Tuning an antibody Fv against a DUF1579 domain-containing protein

A tryptophan on a short helix marks the binding site of this DUF1579 domain-containing protein from Actinomycetes. Beside it lie a proline and a valine, and around it are phenylalanines, arginines and several acidic residues. Every structure and outcome described here was computed, and none was measured in an experiment.

Target sequence: MSTTGRTAALRKLDVLIGRWDMEPVVEGRSIGVGWTTFEWADDGAFVRQTADAETPPEDPVWRANSPLPTLSIIGLDDSDDAFTVLYADARDVFRVYKMTLADNVWRQWRAAPSFHQRFTGTISADGTTITAMWEFSEDGESWRKDFDLLFRRTA

Starting Fv: VH: QVQLVESGPALVKPTQTLTLTCSFSGFSLSDRRVLVSWIRQPPGKALEWLALIDSDDYKLYSSSLKTRLTISKDTSKSQVVLTMTNMDPVDTATYYCARGLVRLEVHDAYIDLWGRGTLVTVSS VL: QPVLTQPPSASGTPGQRVTISCSGSSSLLETYLASWYQQVPGTAPKLLIYGDSKRASGVPDRFSGSKSATSASLAISGLQSEDEADYYCAATTSNLDEFVVFGGGTKLTVL

Predicted starting complex, target first:
Amino acid sequence: MSTTGRTAALRKLDVLIGRWDMEPVVEGRSIGVGWTTFEWADDGAFVRQTADAETPPEDPVWRANSPLPTLSIIGLDDSDDAFTVLYADARDVFRVYKMTLADNVWRQWRAAPSFHQRFTGTISADGTTITAMWEFSEDGESWRKDFDLLFRRTA
Amino acid sequence: QVQLVESGPALVKPTQTLTLTCSFSGFSLSDRRVLVSWIRQPPGKALEWLALIDSDDYKLYSSSLKTRLTISKDTSKSQVVLTMTNMDPVDTATYYCARGLVRLEVHDAYIDLWGRGTLVTVSS
Amino acid sequence: QPVLTQPPSASGTPGQRVTISCSGSSSLLETYLASWYQQVPGTAPKLLIYGDSKRASGVPDRFSGSKSATSASLAISGLQSEDEADYYCAATTSNLDEFVVFGGGTKLTVL
Repeated sequence: MSTTGRTAALRKLDVLIGRWDMEPVVEGRSIGVGWTTFEWADDGAFVRQTADAETPPEDPVWRANSPLPTLSIIGLDDSDDAFTVLYADARDVFRVYKMTLADNVWRQWRAAPSFHQRFTGTISADGTTITAMWEFSEDGESWRKDFDLLFRRTA
Repeated sequence: QVQLVESGPALVKPTQTLTLTCSFSGFSLSDRRVLVSWIRQPPGKALEWLALIDSDDYKLYSSSLKTRLTISKDTSKSQVVLTMTNMDPVDTATYYCARGLVRLEVHDAYIDLWGRGTLVTVSS
Repeated sequence: QPVLTQPPSASGTPGQRVTISCSGSSSLLETYLASWYQQVPGTAPKLLIYGDSKRASGVPDRFSGSKSATSASLAISGLQSEDEADYYCAATTSNLDEFVVFGGGTKLTVL
């Protein structure tokens, strides 16, 4: 991929840059509200995403298995036309995802034995909200929703 | 060896306060993925969840009973205590202390270990 | 109010396959994962299945769990006399008013 083509591909991430309130929702019930920040790093070479919350959720399961704080590095592999996400969280979880962002649709996924994941987020036309969900599959064929995730831009 | 043991059995009179102690071994409440619950079963009837407590002292109670329930823990003694006020004959049941485990990969929990149970009888 | 409904009884003969159903009100089992407990009369419940289909440690592989849209199932193949017990399905929810929901139980008789 040429330097100009790489720069144009990375610029697709511009729509995410800033700060967002981030709210997981299960069956229409809010689990709590945290935040996430996307920022350019290393002179625009990649995006760093961080997330955290000031208060724990009120749900005992989400509370005990909270991933926050999280750190992600979003970049473009030299030999790839999709983004790679390096994800780490407070549970000692480290995961590698593939990611695309096109036509205001953010997709992110990984395959792993017995725990496949995929994420789909639709960015509003004015760039102020993202309506998303995470799904999982044990076999890669049958998928079910894990939760909805709502983002609201605050900066 | 992992086990939970409830205090009792107990005989209480209507309006009295019940206090049950769960003593456990082989695990610690400092483990953030452990939830300790109380569950009861009236004679010949189904299981009913009452309350839980986690490693951070977060507590949750069944909404129908929460004005009558208090749960607490002593991590150094490996104990969890349930207090239930204003006992009534309909509260006669076997009361279980149970360990719940929160799953790491998905938002789910389940009860993996039960105490042997203790019979609480409320006189009529 | 979230409810899990089970048949009150089931029966089979040694060597047969028996299935116990568990249906949830509204979207309960579409949203939450099911677990299954065995209670031999006079004893405490014992975990059999969690996460819809995962067997607990030490549970024989003749016990299996599955889930379709609104219903969970426990299957017991190669039925044995010691399988005579009460069986409960359950779900852990994000409803803080009813965090753990149990089914009413199914009494399994081995003929």

Binder residues are marked VH or VL and numbered sequentially along each chain, not by an antibody numbering scheme. Unmarked residues belong to the target. Each trial added mutations to the template, the best design up to that point.

Trial 1. Introduced into the starting Fv, VH Leu52Tyr/Leu104Ile was a large setback for predicted binding. In CDR-H2, VH Tyr52 still rested against Pro60. In CDR-H3, VH Ile104 kept the backbone hydrogen bonds to Asn65 and Arg91 but lost leucine's packing against Arg91, perhaps because it branches closer to the backbone. VH Val102 also left Val61, and VH His107 lost its hydrogen bond to Asp146. The template stayed.

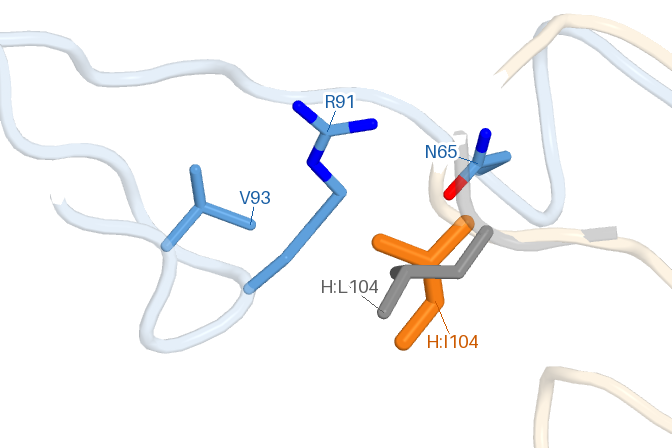
VH Leu104Ile near Asn65, Arg91 and Val93, with the old side chain gray, the new one orange and target residues blue. These views use one predicted model apiece and draw its polar contacts as dashes; only those that persist from model to model count as bonds in the text.

Trial 2. When VL Thr93Ser/Leu96Gly was introduced into CDR-L3, modelled binding was essentially unchanged. VL Thr93 had only grazed Asp59, and serine made no lasting contact. Glycine gave up the packing of VL Leu96 against Glu58 and Asp59, while VL Leu29 gained a backbone hydrogen bond to Arg144. The leucine contact seemed dispensable, or was offset by this gain. Neither mutation was kept.

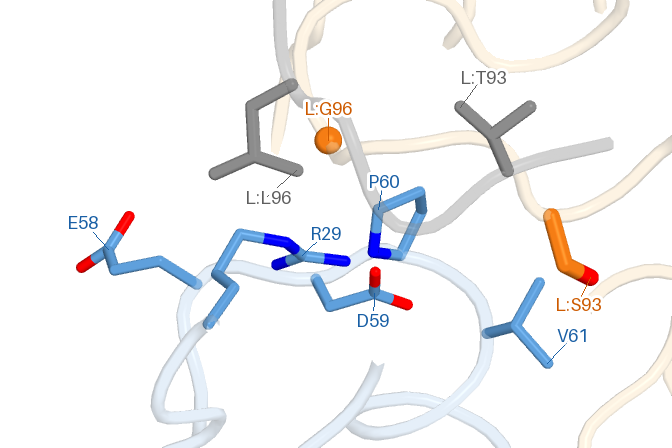
VL Leu96Gly and VL Thr93Ser near Arg29, Glu58 and Asp59.

Trial 3. For predicted binding, VH Leu52Tyr/VL Thr92Ile was harmful. VL position 92, in CDR-L3, only brushed Val61 before and after. VH Tyr52 again met Pro60, and again VH Val102 lost Val61. The repetition suggested that the larger ring disturbed nearby packing, although tyrosine was never tested alone. The pair was dropped.

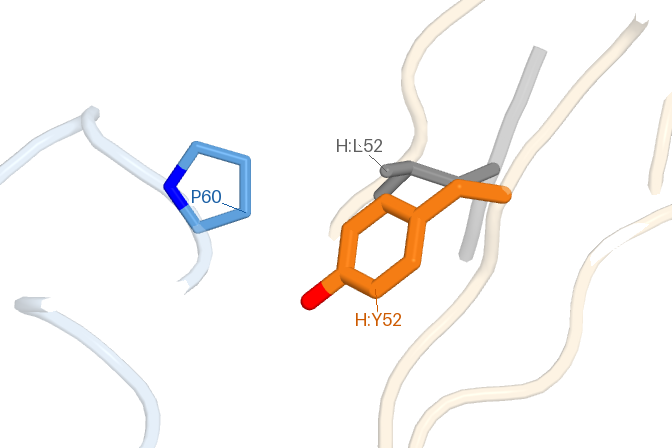
VH Leu52Tyr beside Pro60.

Trial 4. VH Glu105Gln/His107Ile/VL Leu96Glu was computed to be strongly detrimental to binding. VH Gln105 lay against Phe115 as glutamate had. VH His107 had touched Trp62 and Phe147 and hydrogen-bonded to Asp146, whereas isoleucine reached only Trp62; a flat ring probably suited these aromatic neighbours better. VL Glu96 lost the contacts with Glu58 and Asp59, plausibly through charge repulsion, and VH Leu104 no longer packed against Arg91. The template stayed.

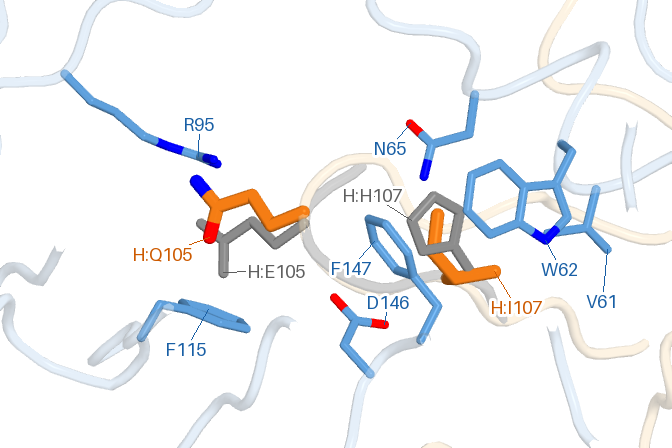
VH His107Ile and VH Glu105Gln near Trp62, Phe115, Asp146 and Phe147.

Trial 5. According to the prediction, the VH Leu52Ile/Asp108Ile variant bound far worse than the template. VH Leu52 had sat against Pro60, and VH Asp108 in CDR-H3 had skimmed Val61. The variant could not be placed reliably on the target, so contacts could not explain the loss. It was discarded.

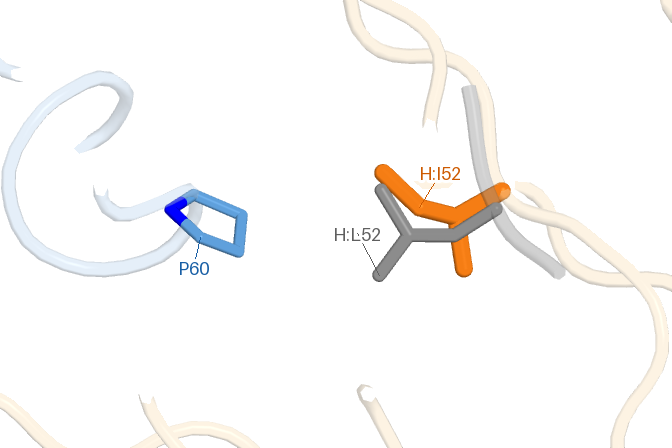
VH Leu52Ile with Pro60.

Trial 6. Introduced together, VH Arg103Ser/VL Ser94Glu/Leu96Phe set predicted binding back. VH Ser103 preserved the CDR-H3 backbone hydrogen bond to Asn65, and VL Phe96 extended its packing to Pro60. In CDR-L3, VL Ser94 had hydrogen-bonded to Asp59; glutamate bonded to Trp62 instead but put a negative charge beside Asp59, a likely cost. The VH Leu104 backbone switched from Asn65 to Arg95, and VL Lys54 lost its salt bridge to Glu138. Nothing was kept.

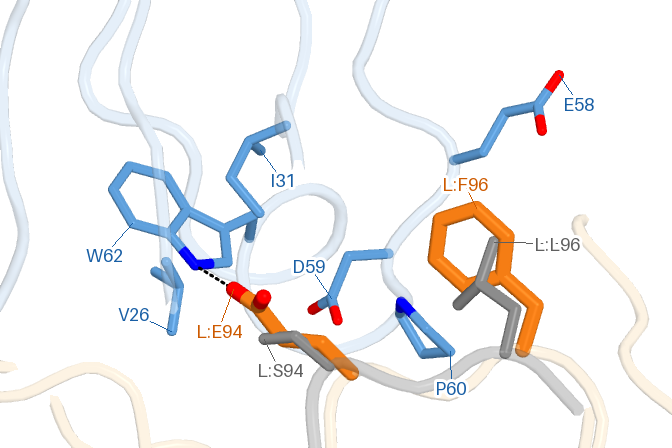
VL Ser94Glu and VL Leu96Phe near Glu58, Asp59, Pro60 and Trp62.

Trial 7. With VH Arg32Asn/VL Glu30Arg in the template, expected binding stayed about the same. VH Arg32 in CDR-H1 had lightly touched Arg63, Ala64 and Ser66, and asparagine grazed only Ala64. In CDR-L1, VL Arg30 lost the backbone hydrogen bond that glutamate had made to Arg144. Both positions appeared peripheral, and the template was retained.

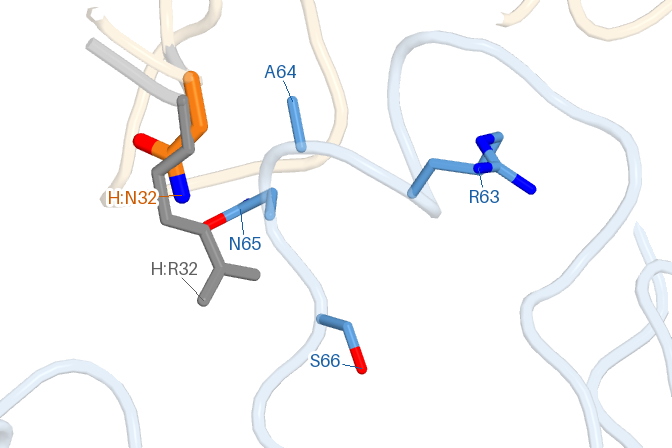
VH Arg32Asn near Arg63, Ala64 and Ser66.

Trial 8. For modelled binding, VL Ser94Thr/Phe99Tyr was beneficial. VL Thr94 gave up serine's hydrogen bonds to Arg29 and Asp59 but, with its extra methyl group, touched Ile31 as well as Val26. VL Tyr99, also in CDR-L3, kept the ring against Pro60 and Val61 and added hydrogen bonds to Asp59 and the Val61 backbone. Either gain could have outweighed the packing lost by VH Val102 at Asn65 and VH Leu104 at Arg91. This variant became the template.

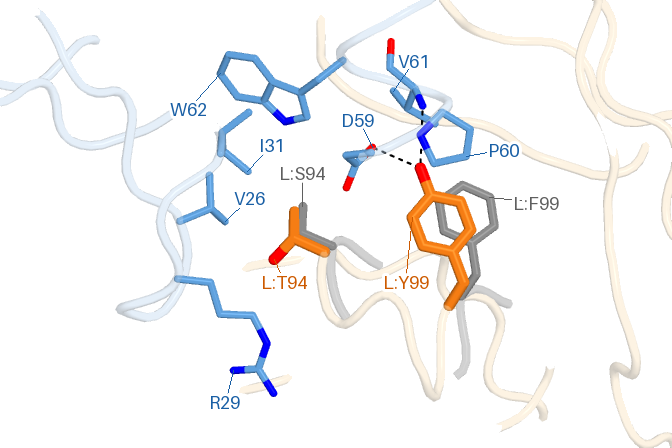
VL Ser94Thr and VL Phe99Tyr near Val26, Ile31, Asp59, Pro60 and Val61.

Trial 9. VL Leu33Pro/Thr94Asn/Tyr99Phe was severely detrimental to predicted binding. VL Asn94 traded the Ile31 contact for a backbone hydrogen bond to Arg29, and VL Phe99 lacked tyrosine's hydrogen bonds. VL Pro33 pressed closer to Arg144, but proline restricts the backbone and may have distorted CDR-L1, where VL Ser27 lost its hydrogen bond to Glu27. New CDR-H3 contacts with Asn65 and Arg91 did not compensate, and the template stayed.

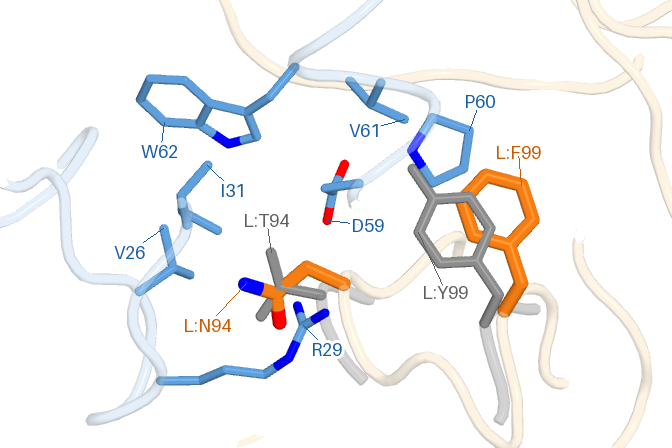
VL Thr94Asn and VL Tyr99Phe near Val26, Arg29, Ile31 and Asp59.

Trial 10. The VH Ala109Asp/VL Gly51Asp/Thr94Val variant was predicted to bind far worse than the template. VL Val94 kept Val26 and Ile31 and added Arg29. VH Asp109 in CDR-H3, however, set a charge against hydrophobic Val61, and VL Asp51 in CDR-L2 approached the like-charged Glu138. These acids seemed the likelier causes. VL Tyr99 also lost Asp59, and VH Asp56 lost a salt bridge to Arg63. The variant was dropped.

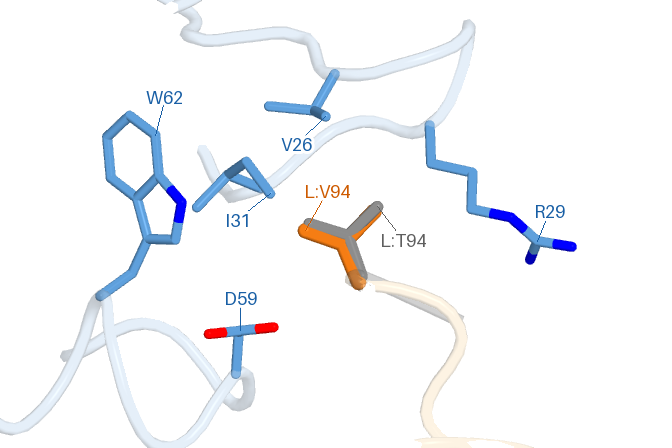
VL Thr94Val near Val26, Arg29 and Ile31.

Trial 11. Introduced into the template, VH Tyr58His/VL Ser27Lys/Thr94Arg was a neutral change for computed binding. VL Arg94 retained Val26 and Ile31, reached Val61 and formed a salt bridge with Asp59. In CDR-H2, VH His58 lost tyrosine's contact with Pro60 and its hydrogen bond to the Glu58 backbone, while VL Lys27 lost serine's bond to Glu27. Gains and losses may have cancelled, and none of the mutations was kept.

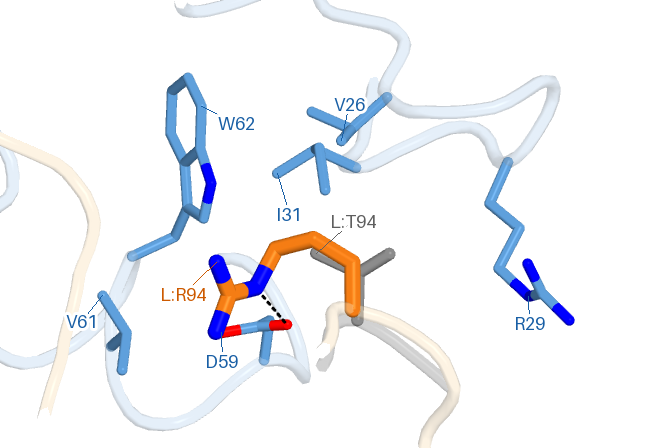
VL Thr94Arg near Val26, Ile31, Asp59 and Val61.

Trial 12. When VL Thr31Ile/Tyr32Lys was introduced into CDR-L1, predicted binding hardly changed. VL Ile31 still touched Glu27 but had no hydroxyl to bond with it, and VL Lys32 only skimmed Val26, where tyrosine had packed. VL Thr94 left Ile31 and replaced VL Ser27 as a hydrogen-bond partner of Glu27. This edge of the interface seemed able to rearrange cheaply. The template stayed.

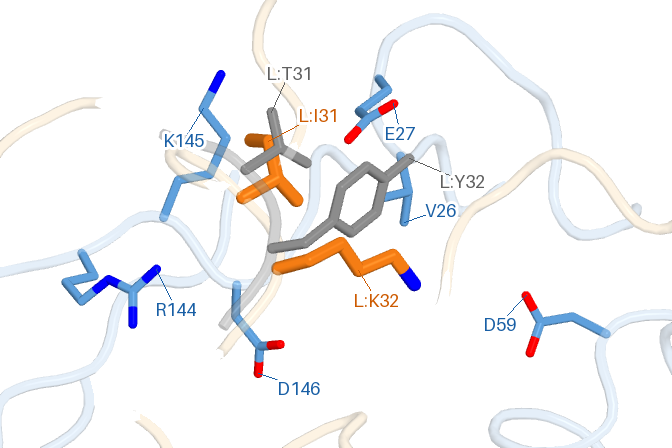
VL Thr31Ile and VL Tyr32Lys near Val26, Glu27 and Asp59.

Trial 13. For predicted binding, VH Asp31Glu/His107Phe/VL Tyr99Phe was beneficial. VH position 31, in CDR-H1, had no stable contact either way. VH Phe107 gave up the hydrogen bond to Asp146 but held Trp62 and Phe147 and added Asn65, suggesting that a nonpolar ring suited this spot. VH Arg33 settled against Ala64 and Asn65, and VH Val102 regained Asn65, though VH Asp56 lost its salt bridge. VL Phe99 kept Pro60 and Val61, so tyrosine's hydrogen bonds were apparently not essential. All these mutations entered the template.

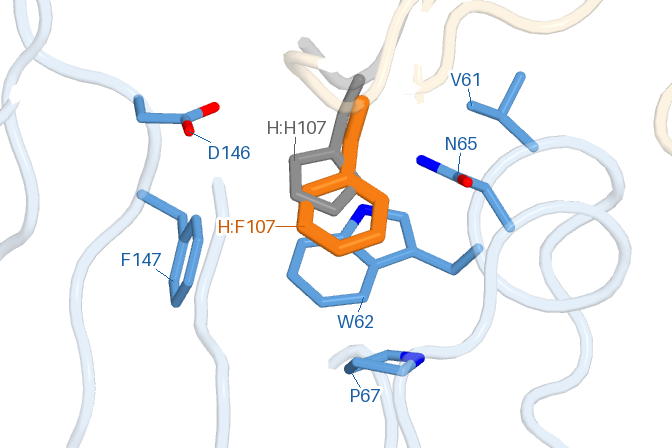
VH His107Phe near Trp62, Asn65, Asp146 and Phe147.

Trial 14. VH Arg33Lys/Val102Ala/Leu104Val was highly detrimental to modelled binding. Each mutation shortened a side chain. VH Lys33 kept only a glancing contact with Ala64, and VH Ala102 lost Val61 and Asn65. VH Val104 lost its packing against Arg91 and Val93 and its backbone hydrogen bond to Asn65. Thinner coverage of the helix and its neighbours probably outweighed new contacts elsewhere with Arg63 and Ala64. The template stayed.

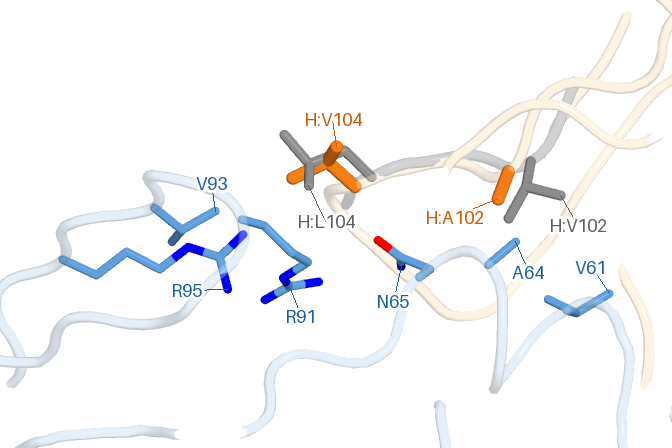
VH Leu104Val and VH Val102Ala near Val61, Asn65, Arg91 and Val93.

Trial 15. According to the prediction, the VH Tyr58Phe/Phe107Tyr variant bound far worse than the template. VH Phe58 kept its packing but could not hydrogen-bond to the Glu58 backbone, a loss tolerated in trial 11. VH Tyr107 hydrogen-bonded to Asp59 and left Asn65 and Phe147, as though its hydroxyl had drawn the ring out of place. VH Arg33 and VH Leu52 also lost their helix contacts. Despite new salt bridges to Arg63 and Arg91, the variant was set aside.

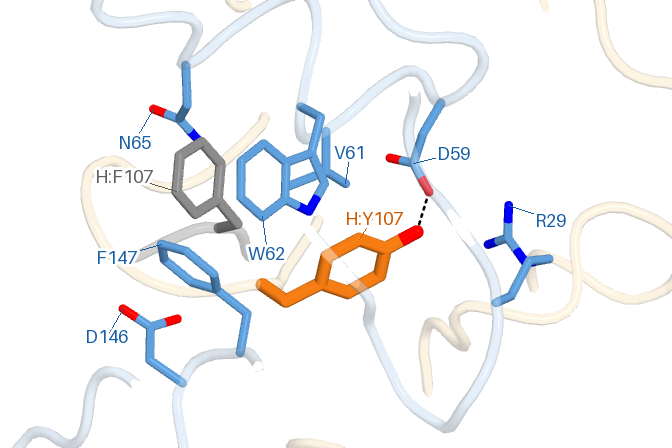
VH Phe107Tyr near Asp59, Trp62, Asn65 and Phe147.

Trial 16. Introduced into the template, VL Ala34Val/Thr92Val was an improvement for predicted binding. VL position 34, in CDR-L1, had no steady contact with the target and VL position 92 only brushed Val61, before and after, so direct contacts did not explain the gain. The valines may have repositioned the loops: VL Tyr32 gained hydrogen bonds to Glu27 and Arg29, while VL Thr31 lost its bond to Glu27 and VL Leu33 left Arg144. This variant became the template.

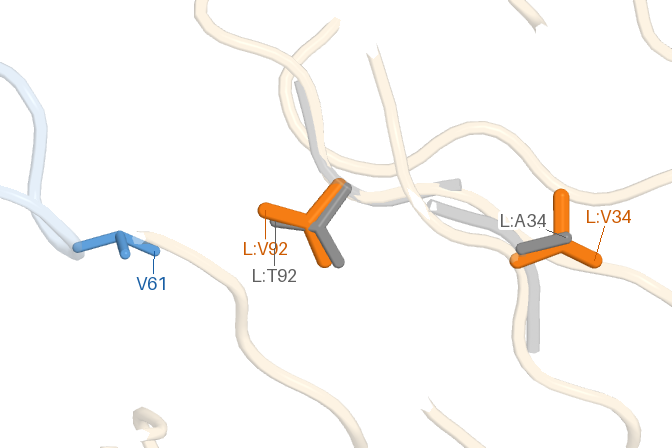
VL Thr92Val and VL Ala34Val, shown with Val61.

Trial 17. When VH Val106Gly/Phe107Tyr was introduced, expected binding was weakened. In CDR-H3, glycine removed the side chain that had lain against Phe115, Phe136 and Asp146. VH Tyr107 again bonded to Asp59 and abandoned Asn65 and Phe147. Both changes reduced contact with the target's phenylalanines, a plausible cause, and a new salt bridge from VH Glu105 to Arg95 did not make up for it. The template stayed.

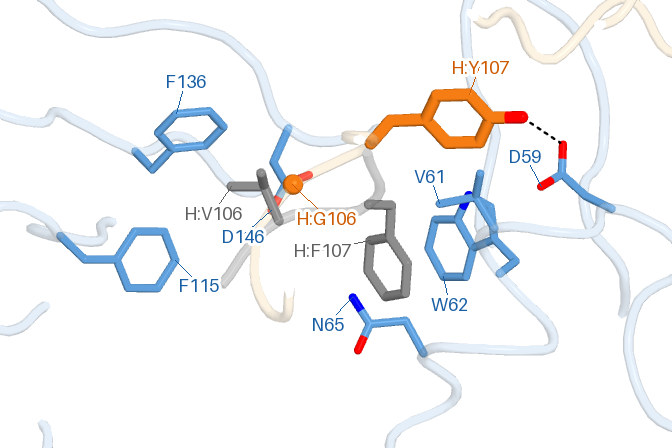
VH Phe107Tyr and VH Val106Gly near Asp59, Trp62, Phe115 and Phe136.

The best design was the template from trial 16, carrying VH Asp31Glu/His107Phe and VL Ala34Val/Ser94Thr/Thr92Val. It was predicted to bind far better than the starting Fv, with a confidently modelled interface.

Final Fv: VH: QVQLVESGPALVKPTQTLTLTCSFSGFSLSERRVLVSWIRQPPGKALEWLALIDSDDYKLYSSSLKTRLTISKDTSKSQVVLTMTNMDPVDTATYYCARGLVRLEVFDAYIDLWGRGTLVTVSS VL: QPVLTQPPSASGTPGQRVTISCSGSSSLLETYLVSWYQQVPGTAPKLLIYGDSKRASGVPDRFSGSKSATSASLAISGLQSEDEADYYCAAVTTNLDEFVVFGGGTKLTVL

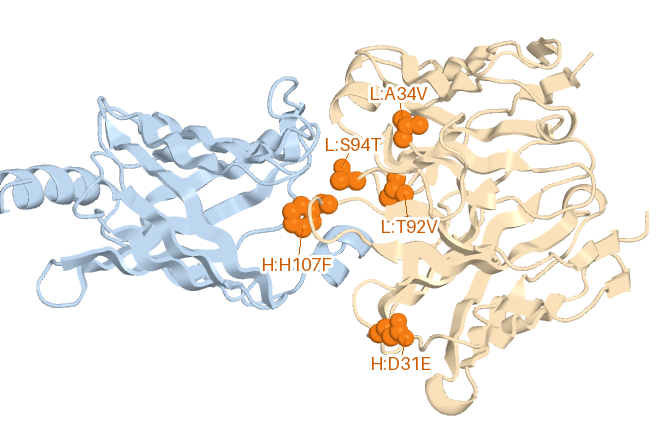
The final complex, with the target pale blue, the binder pale orange and side chains that differ from the start as orange spheres.

Because mutations always came in groups, the preferences of single positions remained inferences. The predictions favored close, largely nonpolar coverage of the helix from Pro60 to Asn65 and the phenylalanines nearby. That meant phenylalanine at VH 107 against Trp62 and Phe147, valine at VH 106 against Phe115 and Phe136, and valine at VH 102 and arginine at VH 33 along the helix. Leucine at VH 104 reached Arg91 and Val93, while Pro60 was covered by leucine at VH 52 and aromatic rings at VH 58 and VL 99. Threonine at VL 94 suited Val26 and Ile31, with valines at VL 34 and VL 92 possibly supporting the loops. Salt bridges from VH Asp54 to Arg63, VL Asp52 to Arg144 and VL Lys54 to Glu138 completed the interface.

The predictions disfavored designs that placed acids near Glu58, Asp59, Glu138 or Val61, shortened the hydrophobic side chains of CDR-H3, replaced either leucine at VH 52 or VH 104, put tyrosine or isoleucine at VH 107, or put proline at VL 33. Extra hydrogen bonds and salt bridges did not rescue designs that had lost the central packing.